# Designing a minibinder for a Clp protease N-terminal domain

The target is a Clp protease N-terminal domain-containing protein from Gammaproteobacteria.

Target sequence: MLRRLNPYCARAMEGAASLCQTRAHAEILPEHWLLKLLEQGEGDLTVLARRYEWDMDAIWQDLLNFLEKLPRSVRSRPQLSDSTQTLMQDAWLRASLAGEEQIRSIHLLMALVDRQSLVRCDGLWPLLTLGVS

Starting binder: SNAQKRQSIAELQAVIAELERKIAELERELAELKASSSGDPEEIRRIEKKIKLYKRNIKEFKKFIAILESMIDNPNYPDSLTPFFFLDDDDDDN

The predicted pose of the binder on its target:
């Protein structure tokens, strides 16, 4: 499954897993993955951020604040949250229907626009409202 | 939850059916190109590659459905999908 991600999404997921382990978070949330995707400064999300003039510093800070409030686990190995698994599955289906070999961050974004309850961080609203316009 | 797993299975089955329809359409197009003396070999190769991609995706979706069904049918089955999402194909050996 991980190899179905394009390089940007795959590196971001590996970074999200590492972040969870460092912070002792029990589950890898979509917010961990999005933080790492935005950190890279490249790809589909960067193009959209520029086009729609998203306040990336505000989004980034809201994600960091959200993740800081998560409970710490005494267990050492993070698991994918149900929301992250659903996000990956939906993006995989979208890429497959489009005839694409790899999942791109645009497929992740489209899945989030259609399933906004997958994320809990309120600061993500610029990403979630894109499909409305 | 088992309701969420059943919903996922239904979505996967619907996508498999759509991919099967796309394959059938491409196979008809491929047969016409191969029967024509003017068939473009590069277009034939592109269609063959797309059919192979769709078939691979169907195979992988069927594996995932089987895992979800096992989790529903066996309450002692491990509850985490993390290994499935991080593992490569079962075909990788050596």
């Amino acid at each position: 499954m991980l190899r179905r991600l394009n390089p940007y999404c795959a590196r971001a997921m590996e970074g999200a897993a590492s972040l969870c382990q460092t912070r002792a978070h029990a589950e890898i949330l979509p917010e961990h993955w999005l933080l790492k995707l935005l950190e890279q400064g490249e790809g589909d999300l960067t193009v959209l951020a520029r086009r729609y003039e998203w306040d990336m510093d505000a989004i980034w800070q809201d994600l960091l604040n959200f993740l800081e409030k998560l409970p710490r686990s005494v267990r050492s190995r993070p698991q994918l949250s149900d929301s992250t698994q659903t996000l990956m599955q939906d993006a995989w289906l979208r890429a497959s229907l489009a005839g694409e070999e790899q999942i791109r961050s645009i497929h992740l974004l489209m899945a989030l626009v259609d399933r906004q309850s997958l994320v809990r961080c309120d600061g993500l609203w610029p990403l979630l409202t894109l499909g409305v316009s | 939850s088992n309701a969420q797993k059943r919903q996922s299975i239904a979505e996967l089955q619907a996508v498999i059916a759509e991919l099967e329809r796309k394959i059938a359409e491409l196979e008809r197009e491929l047969a016409e190109l191969k029967a024509s003396s003017s068939g473009d070999p590069e277009e034939i190769r592109r269609i063959e590659k797309k059919i192979k991609l769709y078939k691979r995706n169907i195979k992988e979706f069927k594996k995932f459905i089987a895992i979800l069904e096992s989790m529903i049918d066996n309450p002692n089955y491990p509850d985490s999908l993390t290994p499935f999402f991080f593992l490569d194909d079962d075909d990788d050996d050596n």

Every structure and binding effect described here is a computational prediction rather than a measurement.

## L to M at positions 12 and 53, L to R at position 81

The parent, meaning the best design so far, is the starting binder. Its helical L12 grazes target Q89 and L93, helical L53 rests against E101, and loop residue L81 against Q85. Is predicted binding worse or better with these substitutions?

Result: Worse, so the parent stays. M12 meets target Q89, M53 spans G99 to E101, and R81 hydrogen-bonds to Q79. The binder shifts, and its S80 and T82 lose their hydrogen bonds to Q79, which may outweigh the gains.

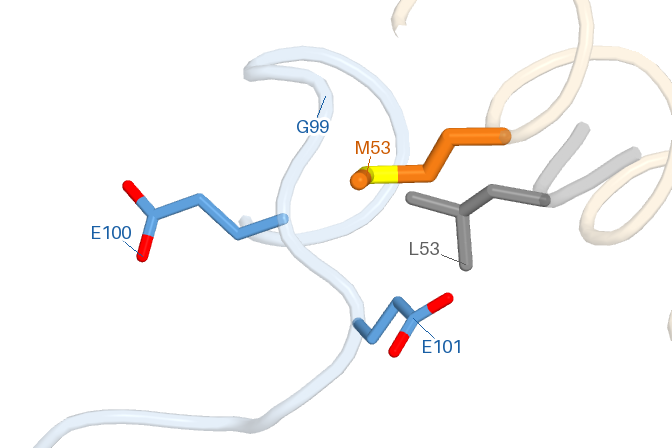
L to M at position 53 beside target G99, E100 and E101, with the old side chain gray, the new one orange and target residues blue. Dashes in these pictures mark polar contacts in a single prediction; the description keeps to bonds found in a majority of the models.

## L to K at position 12, L to P at position 87

Binder L12 lies lightly against target Q89 and L93, while L87, in the tail loop, brushes M1. If built, would this variant be expected to outbind the parent?

Result: Probably not; it would fall far short. K12 hydrogen-bonds to target Q89, but P87 has no steady partner, and binder S80 and T82 lose contacts with Q79 and L80. Proline may restrict the tail, or lysine's charge may sit poorly near L93.

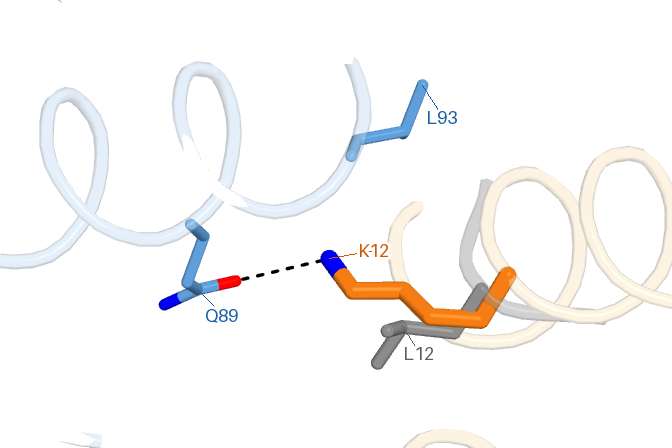
L to K at position 12, with target Q89 and L93.

## S to G at position 1, N to D at position 57

Binder S1 has no steady target contact. N57, on the second helix, nestles against target S96 and hydrogen-bonds to it. Which label fits the predicted effect: beneficial, detrimental or neutral?

Result: Beneficial, by a large margin, and this variant becomes the parent. G1 stays free and D57 keeps the same hold on S96. Elsewhere, binder Q4 gains a hydrogen bond to target T86, and the L81 backbone gains one to Q85. The contacts at the substituted positions do not explain the gain.

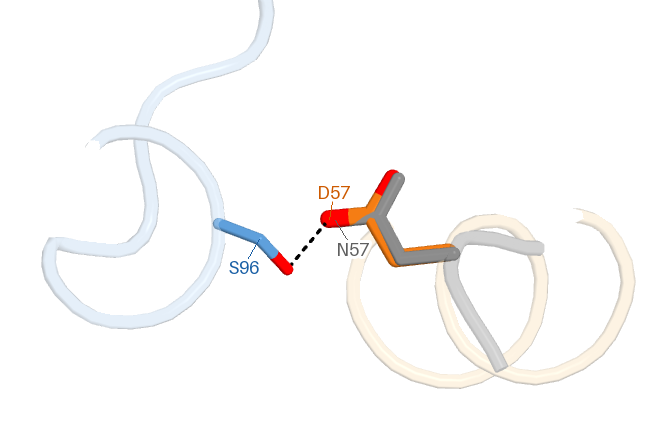
N to D at position 57, with target S96.

## R to E at position 56, S to A at position 80

On the binder's second helix, R56 sits near the like-charged target R4. In the tail, S80 hydrogen-bonds to target Q79. Do these substitutions reduce predicted affinity?

Result: No, they leave it about level, and the parent stays. Neither new residue has a steady target contact. Relief from charge repulsion may offset the lost hydrogen bond, or neither may matter much.

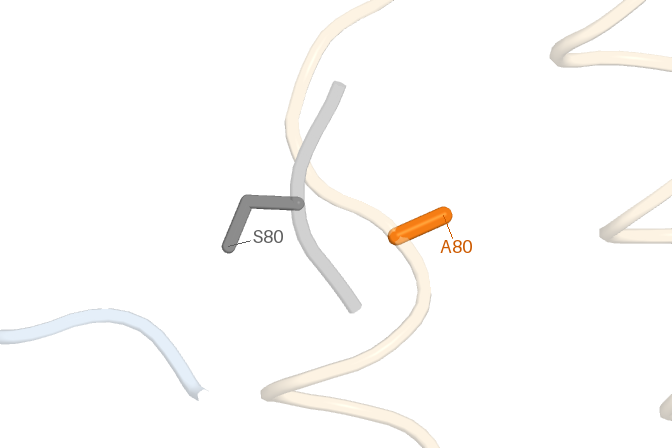
S to A at position 80, with the old binder laid onto the new pose and no target residue close enough to draw.

## E to F at position 60, F to L at position 64

Both positions are on the second helix. Binder E60 forms a salt bridge with target R4 and leans on W92, while F64 covers Q89 and W92. What happens to predicted binding?

Result: It goes down, so neither substitution is kept. F60 still meets W92 but cannot form the salt bridge, and L64 only grazes Q89. A bulky ring at 60 may fit poorly, or the smaller leucine may leave W92 less covered.

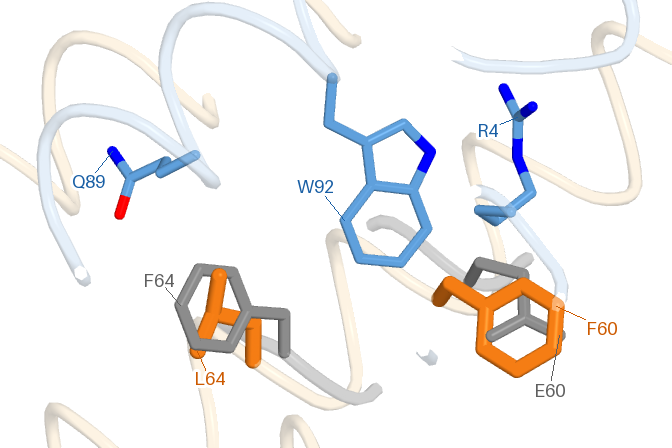
E to F at position 60 and F to L at position 64, with target R4, Q89 and W92.

## E to W at position 11, T to V at position 82

E11, on the binder's first helix, forms a salt bridge with target R115. In the tail, T82 touches target Q79 and L80 and hydrogen-bonds to the L80 backbone. Is binding expected to be worse or better?

Result: Worse; the parent stays. W11 lies against target D90, L93 and R115, and V82 skims L80 and Q85. Valine lacks threonine's hydroxyl and tryptophan lacks glutamate's charge, so the new packing probably fails to repay the lost polar interactions.

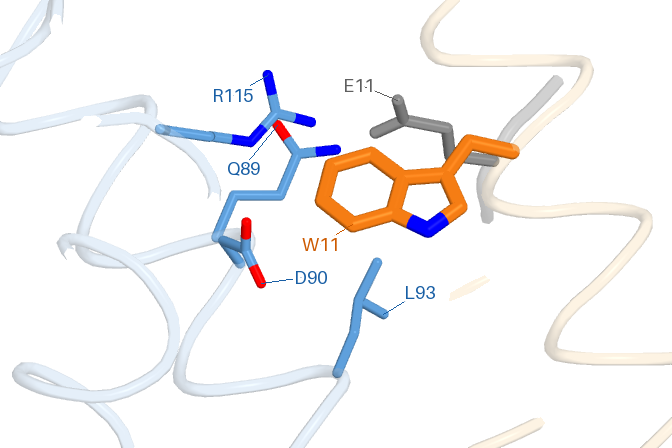
E to W at position 11, with target Q89, D90, L93 and R115.

## K to L at position 50, F to L at position 86

Binder K50, on the second helix, has no steady partner. F86, in the tail, sits among the hydrophobic target residues L2, M13, I28 and L80. Would this variant be expected to beat the parent at binding?

Result: Most likely, yes, and it becomes the parent. L50 settles against target G99, L86 retains M13 and L80, and binder R56 gains a salt bridge with E101. Glycine leaves its backbone exposed, which may suit a leucine neighbor, though neither substitution is tested alone.

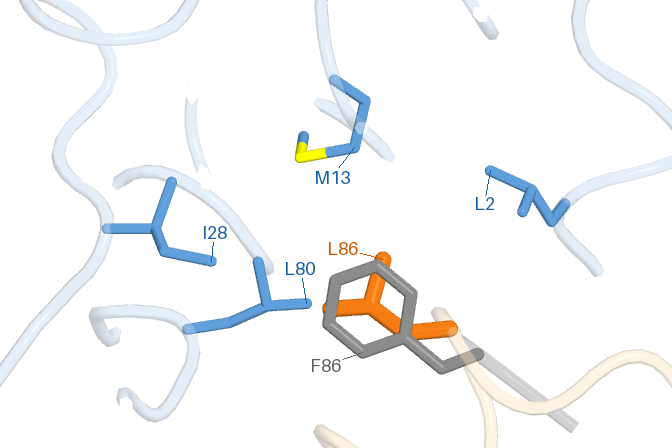
F to L at position 86, with target L2, M13, I28 and L80.

## K to Q at position 34, K to R at position 49

Binder K34, on the first helix, and K49, on the second, make no steady target contact. Is the predicted effect beneficial, detrimental or neutral?

Result: Neutral, and the parent stays. Q34 and R49 also leave the target alone, so these polar exchanges probably have little to influence.

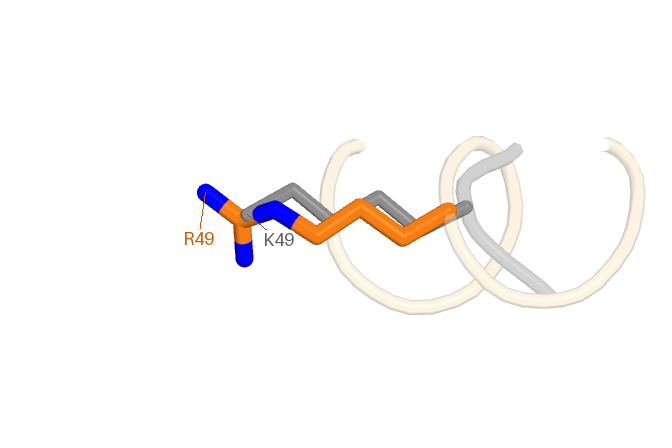
K to R at position 49, with no target residue close enough to draw.

## F to M at position 61, T to N at position 82

Binder F61, on the second helix, covers target W92, L93 and S96. T82 touches target Q79 and hydrogen-bonds to the L80 backbone. Does this pair lower computed affinity?

Result: No, it stays about the same, and the parent remains. M61 holds W92 and L93, suggesting that a long, flexible hydrophobic chain can replace the ring. N82 only brushes Q85, but binder Q4 and L12 gain contacts with target D82 and Q89, which may compensate.

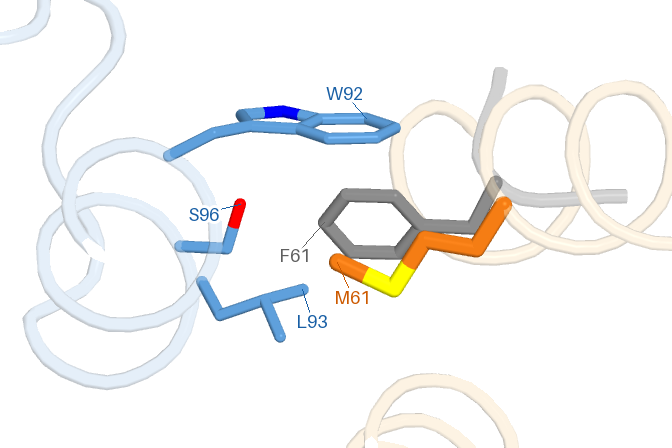
F to M at position 61, with target W92, L93 and S96.

## F to M at position 85, L to W at position 87

In the binder's tail, F85 fits among target M1, L80, Q85 and M88 and makes a backbone hydrogen bond with L2. L87 grazes target M1. What happens to modelled binding?

Result: It likely stays put, so neither substitution is kept. M85 preserves the same contacts, and W87 reaches target R77. Position 85 appears to need hydrophobic bulk more than aromaticity.

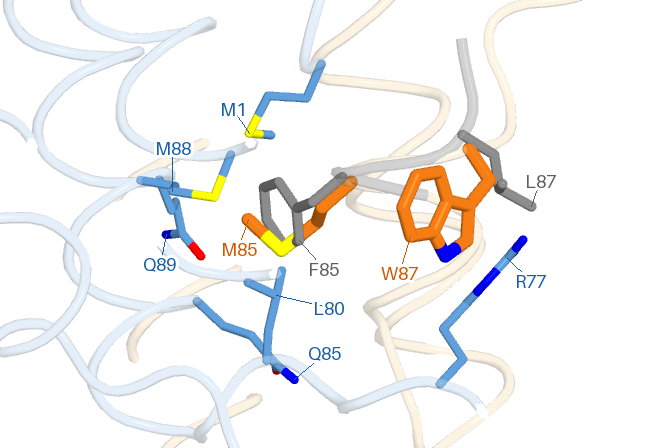
F to M at position 85 and L to W at position 87, with target M1, R77, L80, Q85, M88 and Q89.

## Y to R at position 54, F to M at position 61, T to N at position 82

Binder Y54, on the second helix, rests on target G99. F61 covers W92, L93 and S96, and T82 engages Q79 and L80. Is predicted binding worse or better?

Result: Neither; the parent stays. R54 hydrogen-bonds to the backbone of target L97, while M61 and N82 behave as before. Since that pair is neutral without R54, position 54 appears to tolerate trading packing for a hydrogen bond.

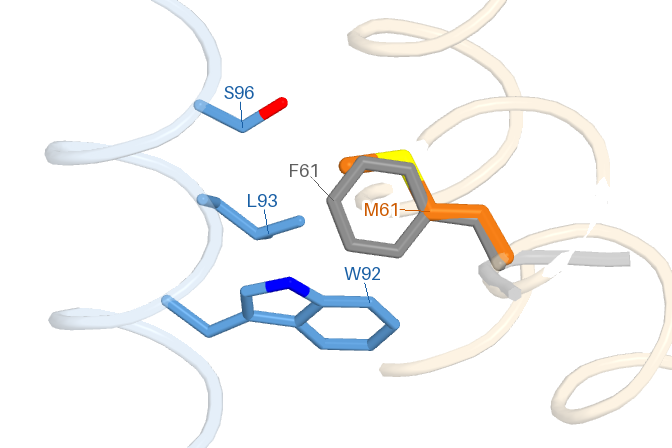
F to M at position 61 in this variant, with target W92, L93 and S96.

## E to Y at position 11, F to L at position 61, L to V at position 81

Binder E11 pairs with target R115, F61 spans W92, L93 and S96, and L81 leans on Q85. Would this variant be expected to bind more tightly than the parent?

Result: Probably not; it would fall far behind. The binder shifts, with Y11 against target L93, L61 reaching only W92, and V81 lacking a steady partner. Losing the salt bridge again may hurt, as may leucine's shorter reach compared with phenylalanine or methionine.

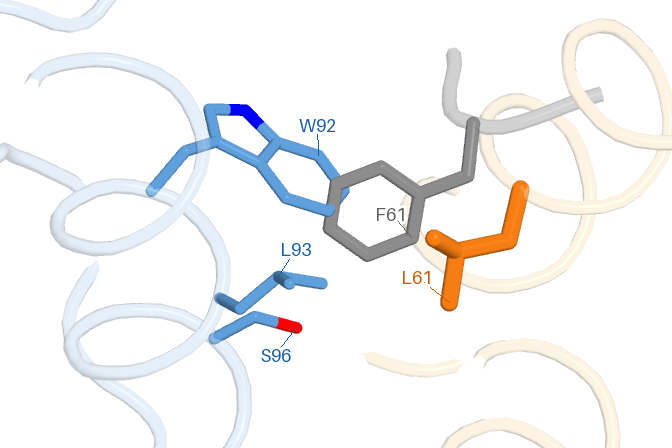
F to L at position 61, with target W92, L93 and S96.

## E to G at position 18, L to K at position 86

Binder E18, on the first helix, lies against target L97, and L86 against M13 and L80. Would the prediction be beneficial, detrimental or neutral?

Result: Strongly detrimental, so the parent stays. G18 loses L97, K86 merely brushes target M1 and L2, and binder T82 lets go of Q79 and L80. Lysine's charge probably suits this hydrophobic site poorly, and glycine may also loosen the helix.

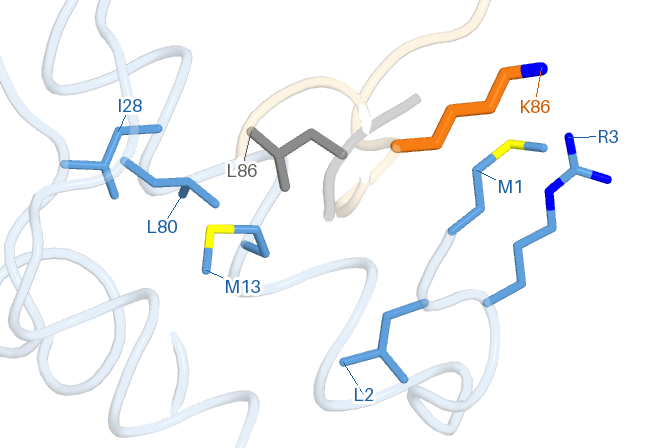
L to K at position 86, with target M1, L2, R3, M13, I28 and L80.

## L to S at position 50, D to Y at position 57, L to T at position 81

Binder L50 touches target G99, and L81 touches Q85. In this parent, D57 forms a salt bridge with target R4 besides its hydrogen bond to S96. Do these substitutions reduce predicted affinity?

Result: Yes, sharply, and none is kept. The variant cannot be placed reliably on the target, so its contacts are unknown. A bulky, uncharged tyrosine at 57 is a plausible cause, but so is replacing the leucines with small polar residues.

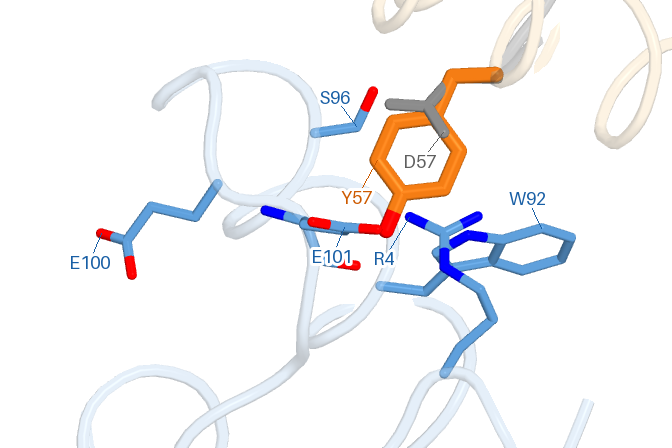
D to Y at position 57, with the variant laid onto the parent's pose beside target R4, W92, S96, E100 and E101.

## Q to Y at position 4, F to L at position 64

Binder Q4, on the first helix, hydrogen-bonds to target T86, and F64 covers Q89 and W92. What is expected to happen to binding?

Result: It likely holds steady, and the parent remains. Y4 skims target Q85 and T86, and L64 keeps Q89. A new salt bridge from binder D88 to target R3 may help offset the losses. Leucine's acceptability here hints that F60 was the greater burden in their earlier pairing.

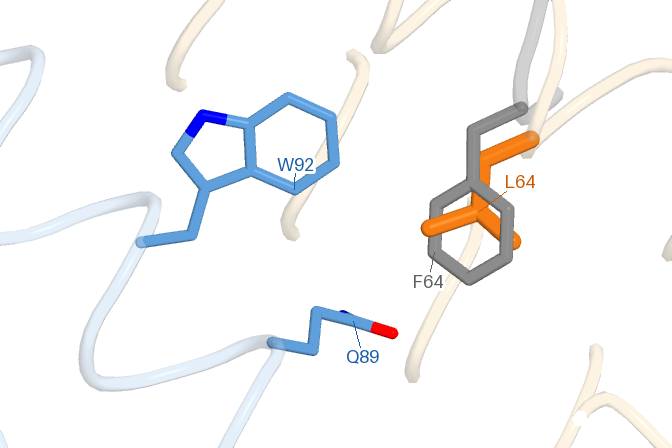
F to L at position 64, with target Q89 and W92.

## E to N at position 60, L to I at position 81, D to E at position 88

In this parent, binder E60 touches target W92 without a salt bridge to R4. L81 rests on target Q85, and D88, in the tail, on R3. Is predicted binding worse or better?

Result: Better, and this variant becomes the parent. N60 keeps W92, I81 grazes target Q79, and E88 has no steady partner. The gain may be indirect, since binder Q4, S8 and L12 on the first helix pick up contacts with target D82 and Q89.

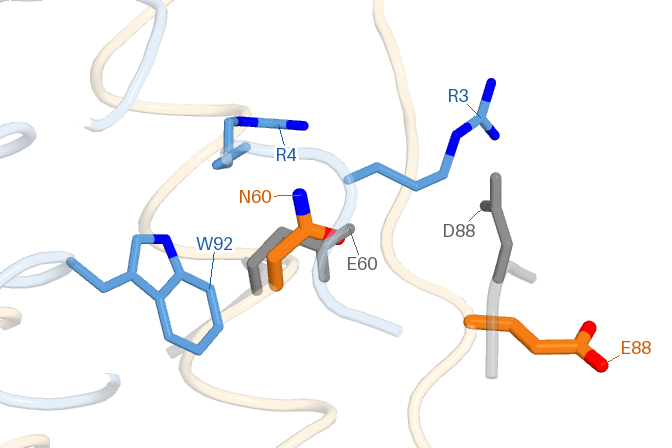
E to N at position 60 and D to E at position 88, with target R3, R4 and W92.

## L to N at position 12, L to M at position 87

Binder L12 now sits against target Q89, and L87 against W92. If built, would this variant be expected to outbind the parent?

Result: Probably not; it would trail by a wide margin. N12 hydrogen-bonds to Q89 and touches L93, but M87 has no steady partner, and binder Q4 and S8 lose their hold on the target. As with lysine, a polar residue at 12 may unsettle the first helix, although position 87 changes in both variants.

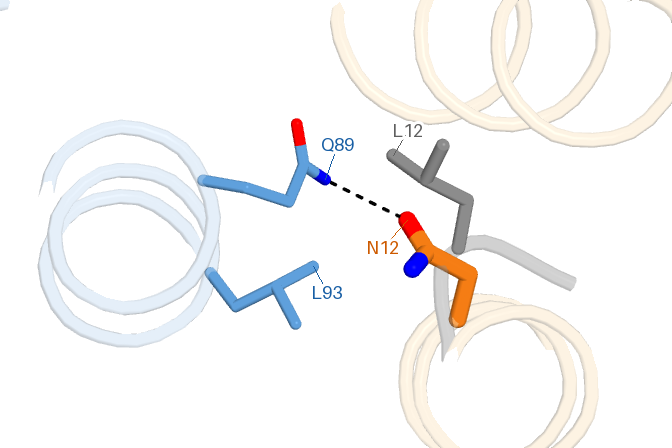
L to N at position 12, with target Q89 and L93.

## What the target wants from a binder

The best design carries S to G at position 1, K to L at 50, N to D at 57, E to N at 60, L to I at 81, F to L at 86 and D to E at 88. It has a confidently modelled interface and is predicted to bind far better than the starting binder.

Final binder: GNAQKRQSIAELQAVIAELERKIAELERELAELKASSSGDPEEIRRIEKLIKLYKRDIKNFKKFIAILESMIDNPNYPDSITPFFLLEDDDDDN

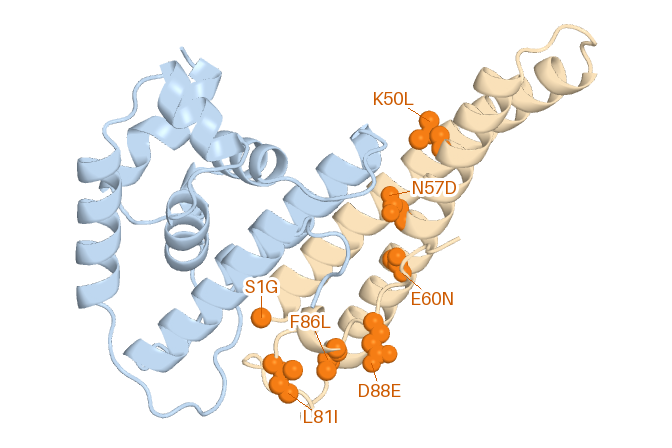
The final complex, with the target pale blue, the binder pale orange and side chains that differ from the start as orange spheres.

The predictions favor hydrophobic cover for the target's W92, L93 and L97, supplied by binder V15, L19, F61 and F64. Methionine appears acceptable at 61 and leucine at 64. Binder L50, L53 and Y54 cover the target loop around G99.

They also favor acids facing the target's arginines: binder E11 at R115, D57 at R4, and D89 and D91 at R4 and R3. In the final tail, binder T82 hydrogen-bonds to target Q79 and L80, while F84 and F85 provide hydrophobic bulk around L80, with F84 also reaching M88 and W92.

Because substitutions come in groups, the warnings are tentative. The predictions favor keeping leucine at binder position 12 and leucine or isoleucine at 81, and avoiding aromatic rings at 11, 57 and 60, glycine at 18, lysine at 86 and proline at 87.